A tryptophan set on a helix, one turn from a glutamate, is the landmark of this site on the DUF732 domain-containing protein from Mycolicibacter arupensis. The binder is an antibody Fv. All structures here are models, so every effect on binding is a prediction, not a measurement.

Target sequence: MRPARCVFAAAVVATVFAAPSHADVDTDFAERLHGYGIYGARDYNAWLGKLVCKRLVNGVDHNAFDSVAFVGNNLHGSDTEQAWQFVGTALSTYCPDKTIVLEQAGGIR

Starting design: VH: QVQLQESGPGLVEPSGTLSLTCAVSGGSNFLISSFTWVRQTPGTGLEWIGEIFLEEYKKYNPSLKSRVTISVDKSKNQFSLKLSSVIAADTAAYYCARRVLTPSPSTYWGQGTLVTVSS VL: DIQMTQSPSSLSASVGDRVSITCRASQNIGHRLNWYQQKPGKAPKLLINAASSLQSGVPSRVSGSGSGTDFTLTISSLQSEDFATYYCQQKYRDSRTFGQGTKVEIK

Modelled complex:
């Protein structure tokens, strides 16, 4: 490990634009959710978004409809459209290789 | 590239049924989208008629709900509006719109079509 | 049912002016408010989603603010292409209601 103190400082500078934090991707996720009117605790939403990804990878959820049902039960105050937007944002943020489930749900020929 | 085009009779007799189709062409298939009908008159401005999400989740303006149906035909890449028992006040420009929700949000509008309710 | 009261109904302004349009909901709708611009003979154009989220391609002189019941659309330095009618729309749960519109005219 390189000198951790310099690496930390360099990592902060290198990760960012703007004012990065130790959870930059989670802050970016929260900001994207705000564009859909989805607010709430950043860390809870990040945990839930990562769990969407894990459930698809592990086969607990088989398609986007399963993922949306899971989010709808765990993202209180959301409507159906927001649950879809949450899932889509979580996939593009935390597991881009799983975004194919959205195309499949839209009835892609 | 994606285009929406309203079509249907421009003149409807009172007590008849206003029937419009919005054809979706170009671009991608039906993504995760909401399909909306809106109308407009100089006297009432913009009025939301209703919307349908994923062929299944329908929402209608309460003032029109008893007379309105919105549906999707994926095989024809179309969605439609029916408004029954029309009156002169239903004379308006009717617009269709598609809102893609995810992963890349976007909104597409038709150019609008005037429907006149007159004998 | 949620009433949307938009003010003013019209205003006259010159290029370079700062203009503000307000919209008040009859109940708390959180951030569930959109702003649209419409020019004669054209379909409405979405400017702002979720009270303050600027749509792609909308110039940064346009901004939205507010939450709950009181919302404002601001154009910081009016340009010739901004002369249009502006509508707010609430999107709370199962209903959508437009305000009556604000016509922004050249002075």
């Amino acid at each position: 490990m390189r000198p951790a103190r310099c690496v930390f400082a360099a990592a902060v500078v290198a990760t960012v634009f703007a004012a990065p934090s130790h959870a930059d991707v989670d802050t970016d996720f929260a900001e994207r959710l705000h564009g859909y009117g989805i607010y709430g605790a950043r860390d809870y939403n990040a945990w839930l978004g990562k769990l969407v990804c894990k459930r698809l990878v592990n086969g607990v959820d088989h398609n986007a409809f399963d993922s949306v049902a899971f989010v709808g039960n765990n993202l209180h105050g959301s409507d159906t459209e927001q649950a879809w937007q949450f899932v889509g944002t979580a996939l593009s943020t935390y597991c881009p290789d799983k975004t194919i489930v959205l195309e499949q749900a839209g009835g892609i020929r | 590239q994606v285009q929406l085009q309203e079509s249907g009779p421009g003149l409807v007799e009172p007590s008849g049924t206003l029937s419009l189709t919005c054809a979706v062409s170009g671009g991608s298939n039906f993504l995760i989208s909401s399909f909306t009908w809106v109308r407009q008159t100089p006297g009432t401005g913009l009025e939301w008629i209703g919307e349908i999400f994923l062929e299944e989740y329908k929402k209608y303006n309460p003032s029109l709900k008893s007379r309105v149906t919105i549906s999707v035909d994926k095989s024809k890449n179309q969605f439609s509006l029916k408004l029954s028992s029309v009156i002169a006040a239903d004379t308006a420009a009717y617009y269709c719109a598609r809102r893609v929700l995810t992963p890349s949000p976007s909104t597409y509008w038709g150019q609008g079509t005037l429907v006149t309710v007159s004998s | 049912d949620i009433q949307m009261t938009q003010s003013p109904s019209s205003l006259s302004a010159s290029v370079g002016d700062r203009v503000s349009i307000t919209c008040r909901a009859s109940q708390n709708i959180g951030h569930r408010l959109n702003w649209y611009q419409q020019k004669p003979g054209k379909a409405p154009k979405l400017l702002i989603n979720a009270a303050s989220s600027l749509q792609s391609g909308v110039p940064s002189r346009v901004s939205g603010s507010g939450s709950g019941t009181d919302f404002t659309l601001t154009i910081s330095s009016l340009q010739s292409e901004d002369f249009a009618t502006y509508y707010c729309q609430q999107k709370y749960r199962d209903s959508r209601t437009f305000g009556q519109g604000t016509k922004v005219e050249i002075k």

The prefixes H: and L: mark the binder's heavy and light chains, each numbered sequentially, and unprefixed residues belong to the target. At the outset, heavy-chain loops cover Trp84 and Glu81, while the light chain meets Gly35, Tyr39 and the region around Asp79. Each candidate is built from and compared with the best design so far, the incumbent.

## Candidate 1

H:Leu31Ser with H:Leu54His is predicted to be neutral. In CDR-H1, the serine gives up only a glancing touch on Gly106 and Ile108. In CDR-H2, the histidine keeps the leucine's packing on Phe65 but loses Trp84. New contacts elsewhere, including a hydrogen bond from H:Tyr57 to the Phe65 backbone, may compensate. The starting design remains the incumbent.

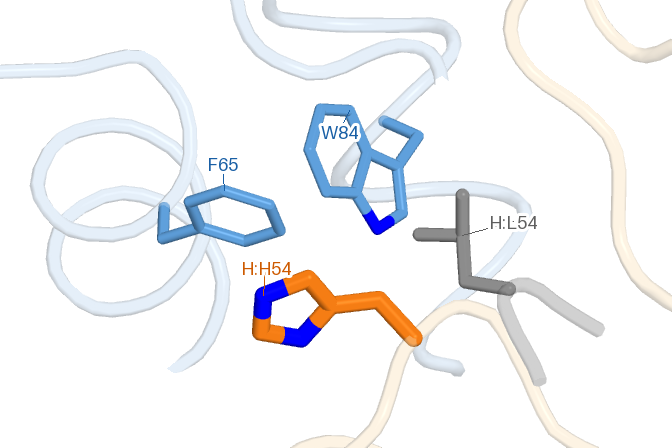
H:Leu54His beside Phe65 and Trp84, with the old side chain gray, the new one orange and target residues blue. Throughout, dashed lines are the polar contacts of just the one model drawn; the description keeps to bonds found in a majority of the models.

## Candidate 2

H:Leu101Ile comes out far ahead in the prediction. Both side chains pack on Glu81 and Gln85 from CDR-H3, but with isoleucine the backbone also hydrogen-bonds to Gln85. Branching next to the backbone may favor a loop shape that fits this helix. Further off, H:Asn29 gains packing on Glu103, H:Phe30 gains Leu102, and H:Asn77 bonds to the Arg109 backbone. This becomes the incumbent.

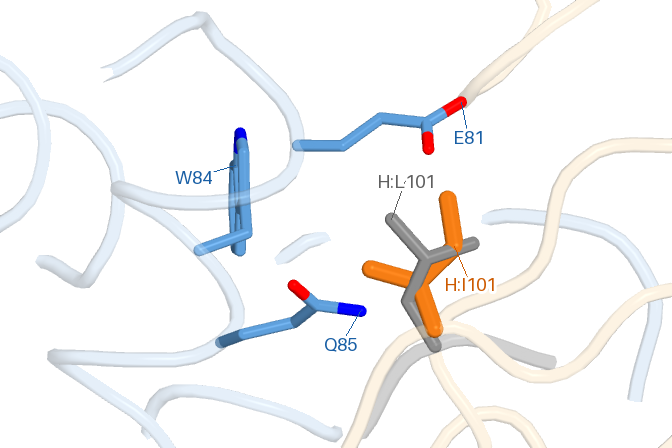
H:Leu101Ile with Glu81, Trp84 and Gln85.

## Candidate 3

Together, H:Ile101Leu and L:Ala50Pro are predicted to be severely damaging. The restored leucine holds Glu81 but loses both the packing and the hydrogen bond to Gln85. The CDR-L2 proline adds Gly37 to the alanine's contact with Tyr36, yet the pose shifts and heavy-chain contacts with Glu103, Ile108 and Arg109 drop away. The result fits a preference for isoleucine, although the proline may share responsibility. Neither edit is kept.

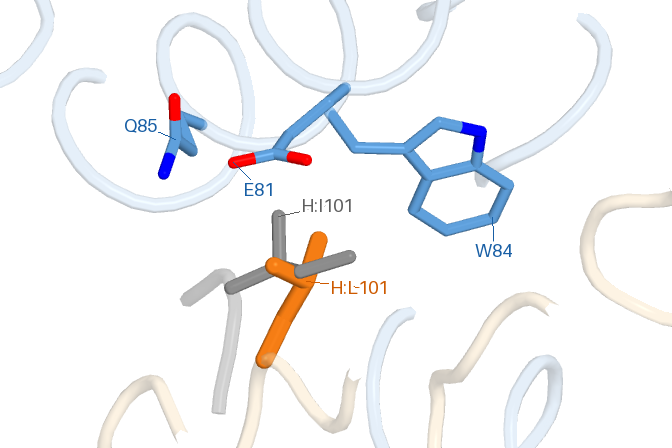
H:Ile101Leu with Glu81, Trp84 and Gln85.

## Candidate 4

With H:Phe30Tyr, the candidate comes out behind in the prediction. The phenylalanine in CDR-H1 packs on Thr99 and Leu102, whereas tyrosine retains only Leu102, and neighboring H:Asn29 loses Arg109. The added hydroxyl finds no evident partner and may nudge the ring out of place. The incumbent stands.

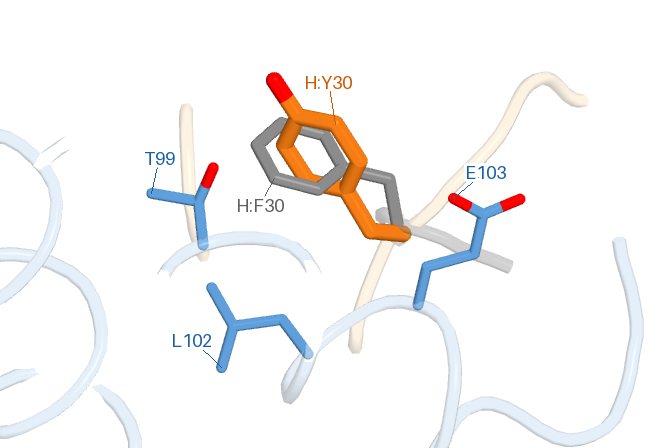
H:Phe30Tyr with Thr99, Leu102 and Glu103.

## Candidate 5

L:Asp94Asn is predicted to be neutral. This CDR-L3 position has no stable contact with the target as either acid or amide, which is probably why removing the charge matters little. The aspartate stays.

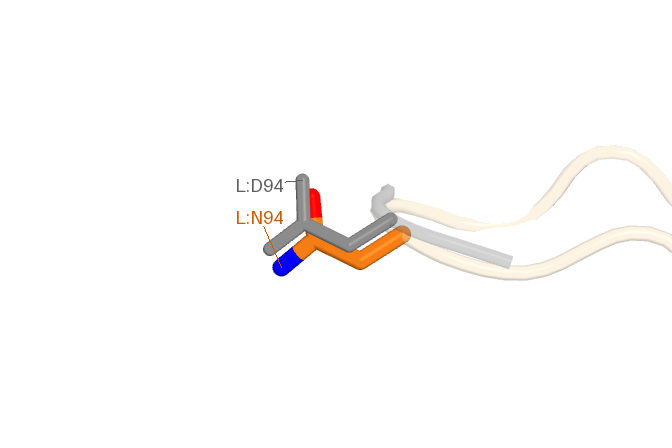
L:Asp94Asn, with no target residue near enough to draw.

## Candidate 6

The pair H:Arg99Lys and L:Arg96Met is predicted to be strongly deleterious. In the incumbent, these arginines in CDR-H3 and CDR-L3 form salt bridges with Glu81. Lysine preserves its bridge, but uncharged methionine loses touch with the target, and heavy-chain packing on Leu102, Glu103 and Ile108 is lost too. Less positive charge around Glu81 is a plausible cause, though the edits are not tested separately. Both arginines are retained.

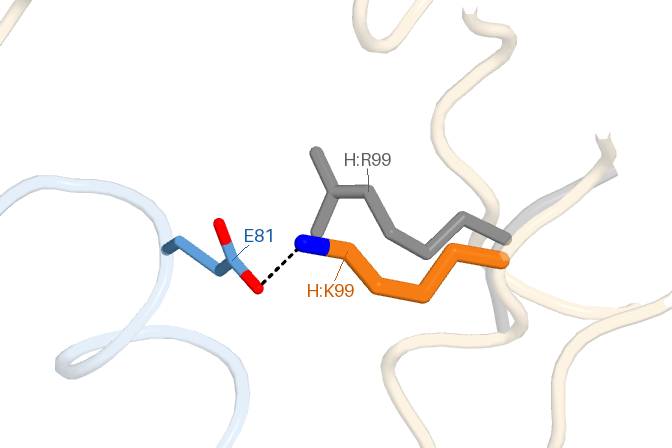
H:Arg99Lys with Glu81.

## Candidate 7

H:Phe53Leu plus H:Tyr57Lys is predicted to be beneficial. The phenylalanine packs on Trp84, while the smaller leucine only brushes Trp84 and Thr80. Position H:57, also in CDR-H2, goes from no lasting contact to a graze on Thr80. These contacts do not explain the gain, and neither edit can be credited alone. Both pass into the new incumbent.

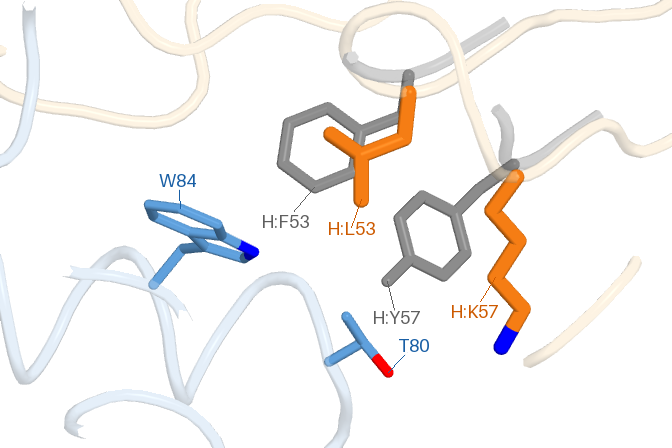
H:Phe53Leu and H:Tyr57Lys with Thr80 and Trp84.

## Candidate 8

H:Glu56Ile comes out behind in the prediction. Where the CDR-H2 glutamate has no settled contact, isoleucine packs on Phe65, and H:Lys57 gains a hydrogen bond to Thr80. The interface looks richer, so the contacts leave the loss unexplained. A hydrophobic side chain may simply be too exposed here. The edit is dropped.

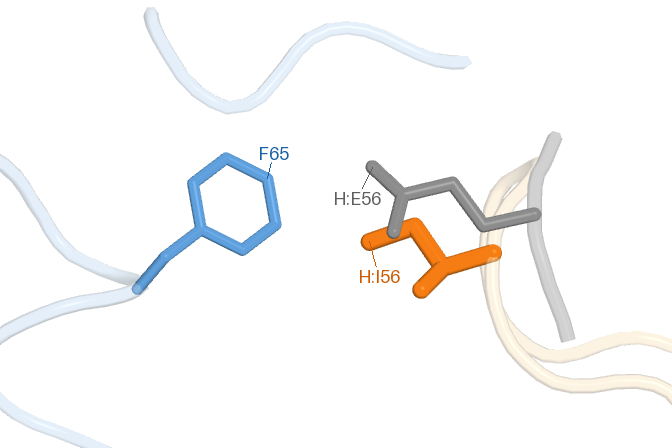
H:Glu56Ile with Phe65.

## Candidate 9

H:Phe35Leu and H:Lys57Thr are predicted to be tolerated, with no clear gain. Leucine packs on Ile108 as the CDR-H1 phenylalanine does, and threonine surrenders only a faint contact with Thr80. Framework residues H:Val72 and H:Phe79 lose Ile108 and H:Phe30 loses Thr99, while H:Lys74 gains a hydrogen bond to the Gly106 backbone. These shifts may roughly cancel, and the incumbent is unchanged.

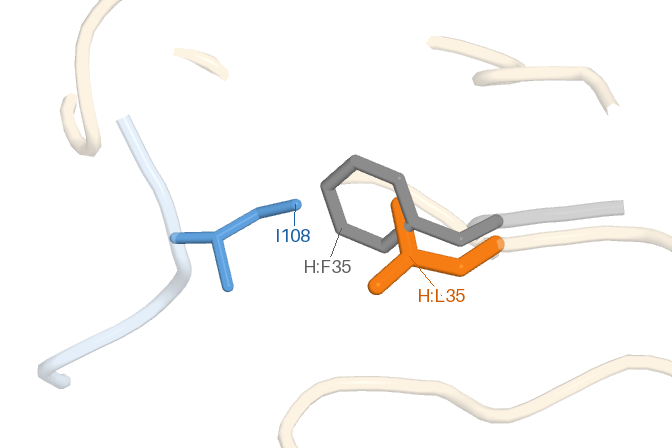
H:Phe35Leu with Ile108.

## Candidate 10

Combining H:Phe30Tyr with H:Thr102Leu is predicted to be advantageous. The ring at H:30 trades Thr99 for the target's Leu102, and H:Asn29 again loses Arg109. In CDR-H3, H:Leu102 keeps the threonine's packing on Trp84 and Gln85 and extends to Gly88, while H:Ile101 now reaches Trp84. A glycine leaves room on a helix face that a longer nonpolar side chain can fill. Since the tyrosine alone was unfavorable in candidate 4, the leucine is the likelier source of the gain, although that test used an earlier incumbent. Both edits are carried forward.

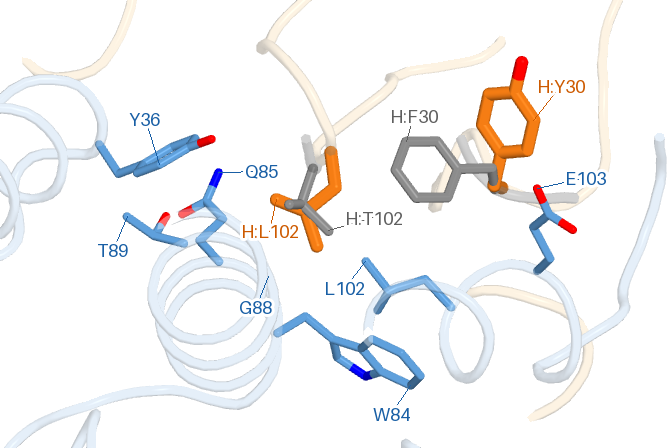
H:Thr102Leu and H:Phe30Tyr with the target's Tyr36, Trp84, Gln85, Gly88, Thr89, Leu102 and Glu103.

## Candidate 11

The prediction puts H:Tyr30Val with H:Leu53Thr far behind. Valine packs on Glu103 in place of Leu102, and threonine loses the leucine's light touch on Thr80 and Trp84. H:Glu55 gains contacts with Phe65 and Trp84, but H:Glu56, which lies against Phe65 in this incumbent, loses that packing, and H:Lys74 leaves Gly107. Shrinking both side chains may remove useful hydrophobic bulk, though their shares are unknown. The incumbent holds.

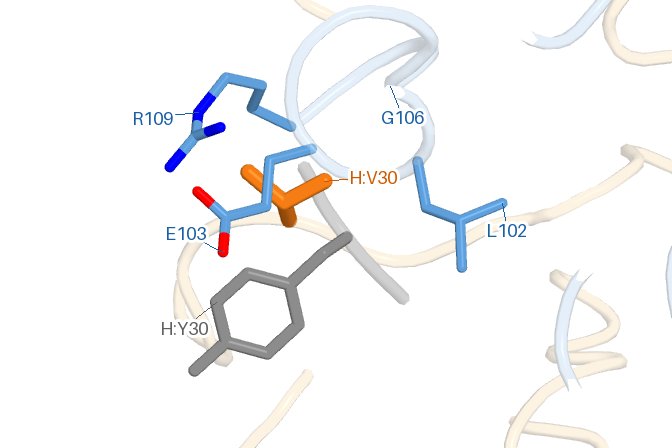
H:Tyr30Val with Leu102, Glu103, Gly106 and Arg109.

## Candidate 12

For H:Asn29Ser, the predicted effect is neutral. The CDR-H1 asparagine packs on Glu103, while the shorter serine merely skims Leu102, Glu103, Gly106 and Arg109. That packing therefore seems to contribute little by itself. The asparagine remains.

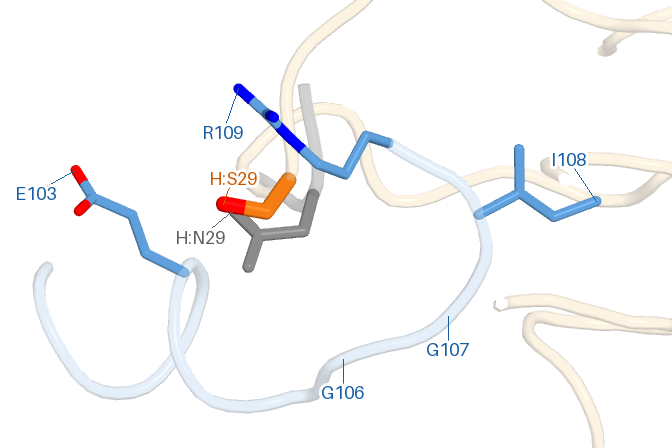
H:Asn29Ser with Glu103, Gly106, Gly107, Ile108 and Arg109.

## Candidate 13

H:Ser28Asp alongside L:Asn49Ser comes out level in the prediction. Like the serine it replaces in CDR-H1, aspartate only grazes Ile108 and Arg109, forming no salt bridge with the arginine. In the light-chain framework, serine gives up the asparagine's hydrogen bond to the Gly35 backbone. That bond appears dispensable, unless the other edit offsets its loss. Neither is adopted.

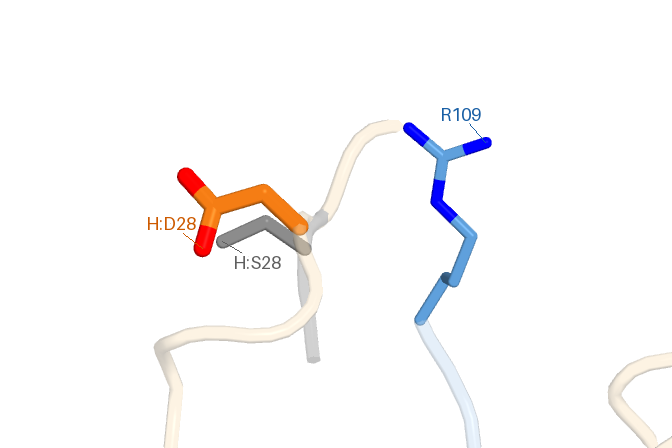
H:Ser28Asp with Arg109.

## Candidate 14

H:Arg98Leu with L:Ala50Asp is predicted to be highly damaging. The CDR-H3 arginine hydrogen-bonds to the backbone of Ile108 and Arg109 at the target's C-terminal end, which a leucine side chain cannot do. Aspartate loses the alanine's packing on Tyr36, perhaps because a charge sits poorly against that ring. The pose shifts, and H:Ile32 comes off Trp84. Either edit could be responsible, and both are discarded.

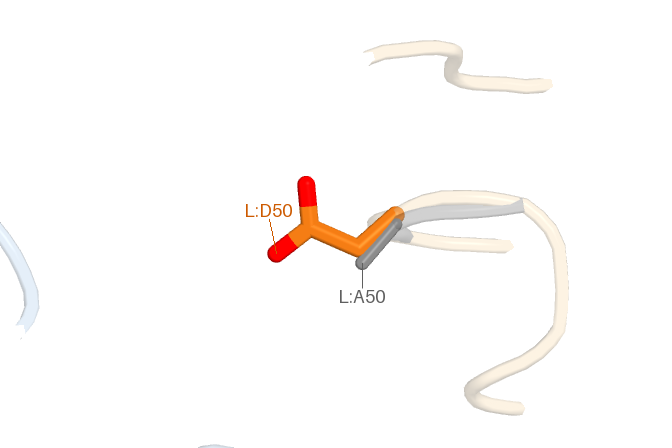
L:Ala50Asp, with the old binder laid onto the new pose and no target residue close enough to draw.

## Candidate 15

H:Arg99Thr and H:Pro103Glu, both in CDR-H3, are predicted to be deleterious. Threonine loses the salt bridge with Glu81, whereas glutamate preserves the proline's backbone hydrogen bond to Tyr36. H:Ile101 also loses its packing on Gln85, despite gains around H:Tyr30. The missing bridge is a likely cause, but replacing a rigid proline with an acid may also unsettle the loop. The incumbent is retained.

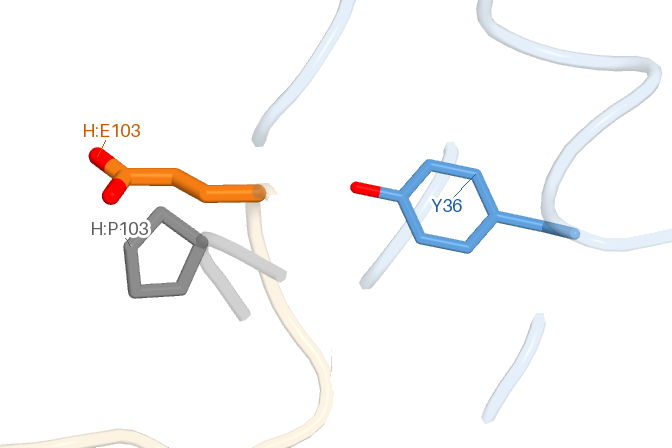
H:Pro103Glu with Tyr36.

## The resulting design

Candidate 10 is the best overall and comes out far ahead of the starting design in the prediction, with a confidently modeled interface. It carries H:Phe30Tyr, H:Phe53Leu, H:Tyr57Lys, H:Leu101Ile and H:Thr102Leu.

Final design: VH: QVQLQESGPGLVEPSGTLSLTCAVSGGSNYLISSFTWVRQTPGTGLEWIGEILLEEKKKYNPSLKSRVTISVDKSKNQFSLKLSSVIAADTAAYYCARRVILPSPSTYWGQGTLVTVSS VL: DIQMTQSPSSLSASVGDRVSITCRASQNIGHRLNWYQQKPGKAPKLLINAASSLQSGVPSRVSGSGSGTDFTLTISSLQSEDFATYYCQQKYRDSRTFGQGTKVEIK

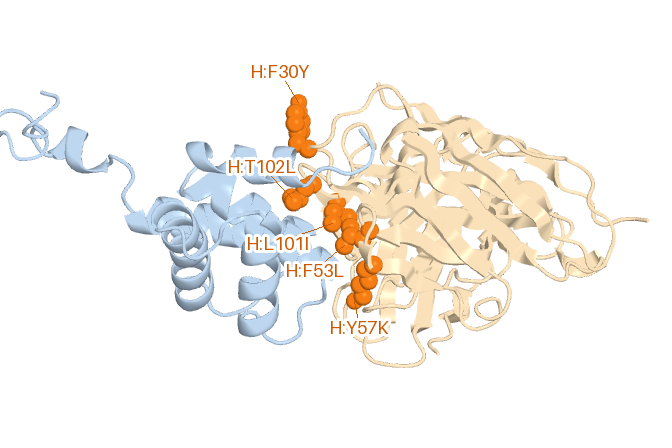
The whole final complex, with the target pale blue, the binder pale orange and side chains that differ from the start as orange spheres.

## What this target wants

The predictions favor nonpolar side chains fitted to the helix bearing Trp84. Isoleucine at H:101 has the clearest support, and leucine at H:102 probably helps by reaching Gly88. H:Ile32 and H:Leu54 complete the cover of Trp84.

They also favor positive charge around Glu81, supplied by H:Arg99, L:Arg96 and L:Lys91, with L:Arg32 pairing with nearby Asp79. Toward the target's C-terminus, the preferred model has an aromatic ring at H:30 against Leu102, hydrophobic residues including H:Phe35 around Ile108, and H:Arg98 bonding to the backbone. Against Tyr36, it keeps a small alanine at L:50.

Candidates that remove arginines at H:98, H:99 or L:96, put proline or aspartate at L:50, or shrink H:30 and H:53 together all fare worse in the predictions, though each involves paired edits. Isoleucine at H:56 is disfavored on its own, a reminder that added contact need not improve predicted binding. The tested polar swaps at H:28, H:29, L:49 and L:94 make little difference.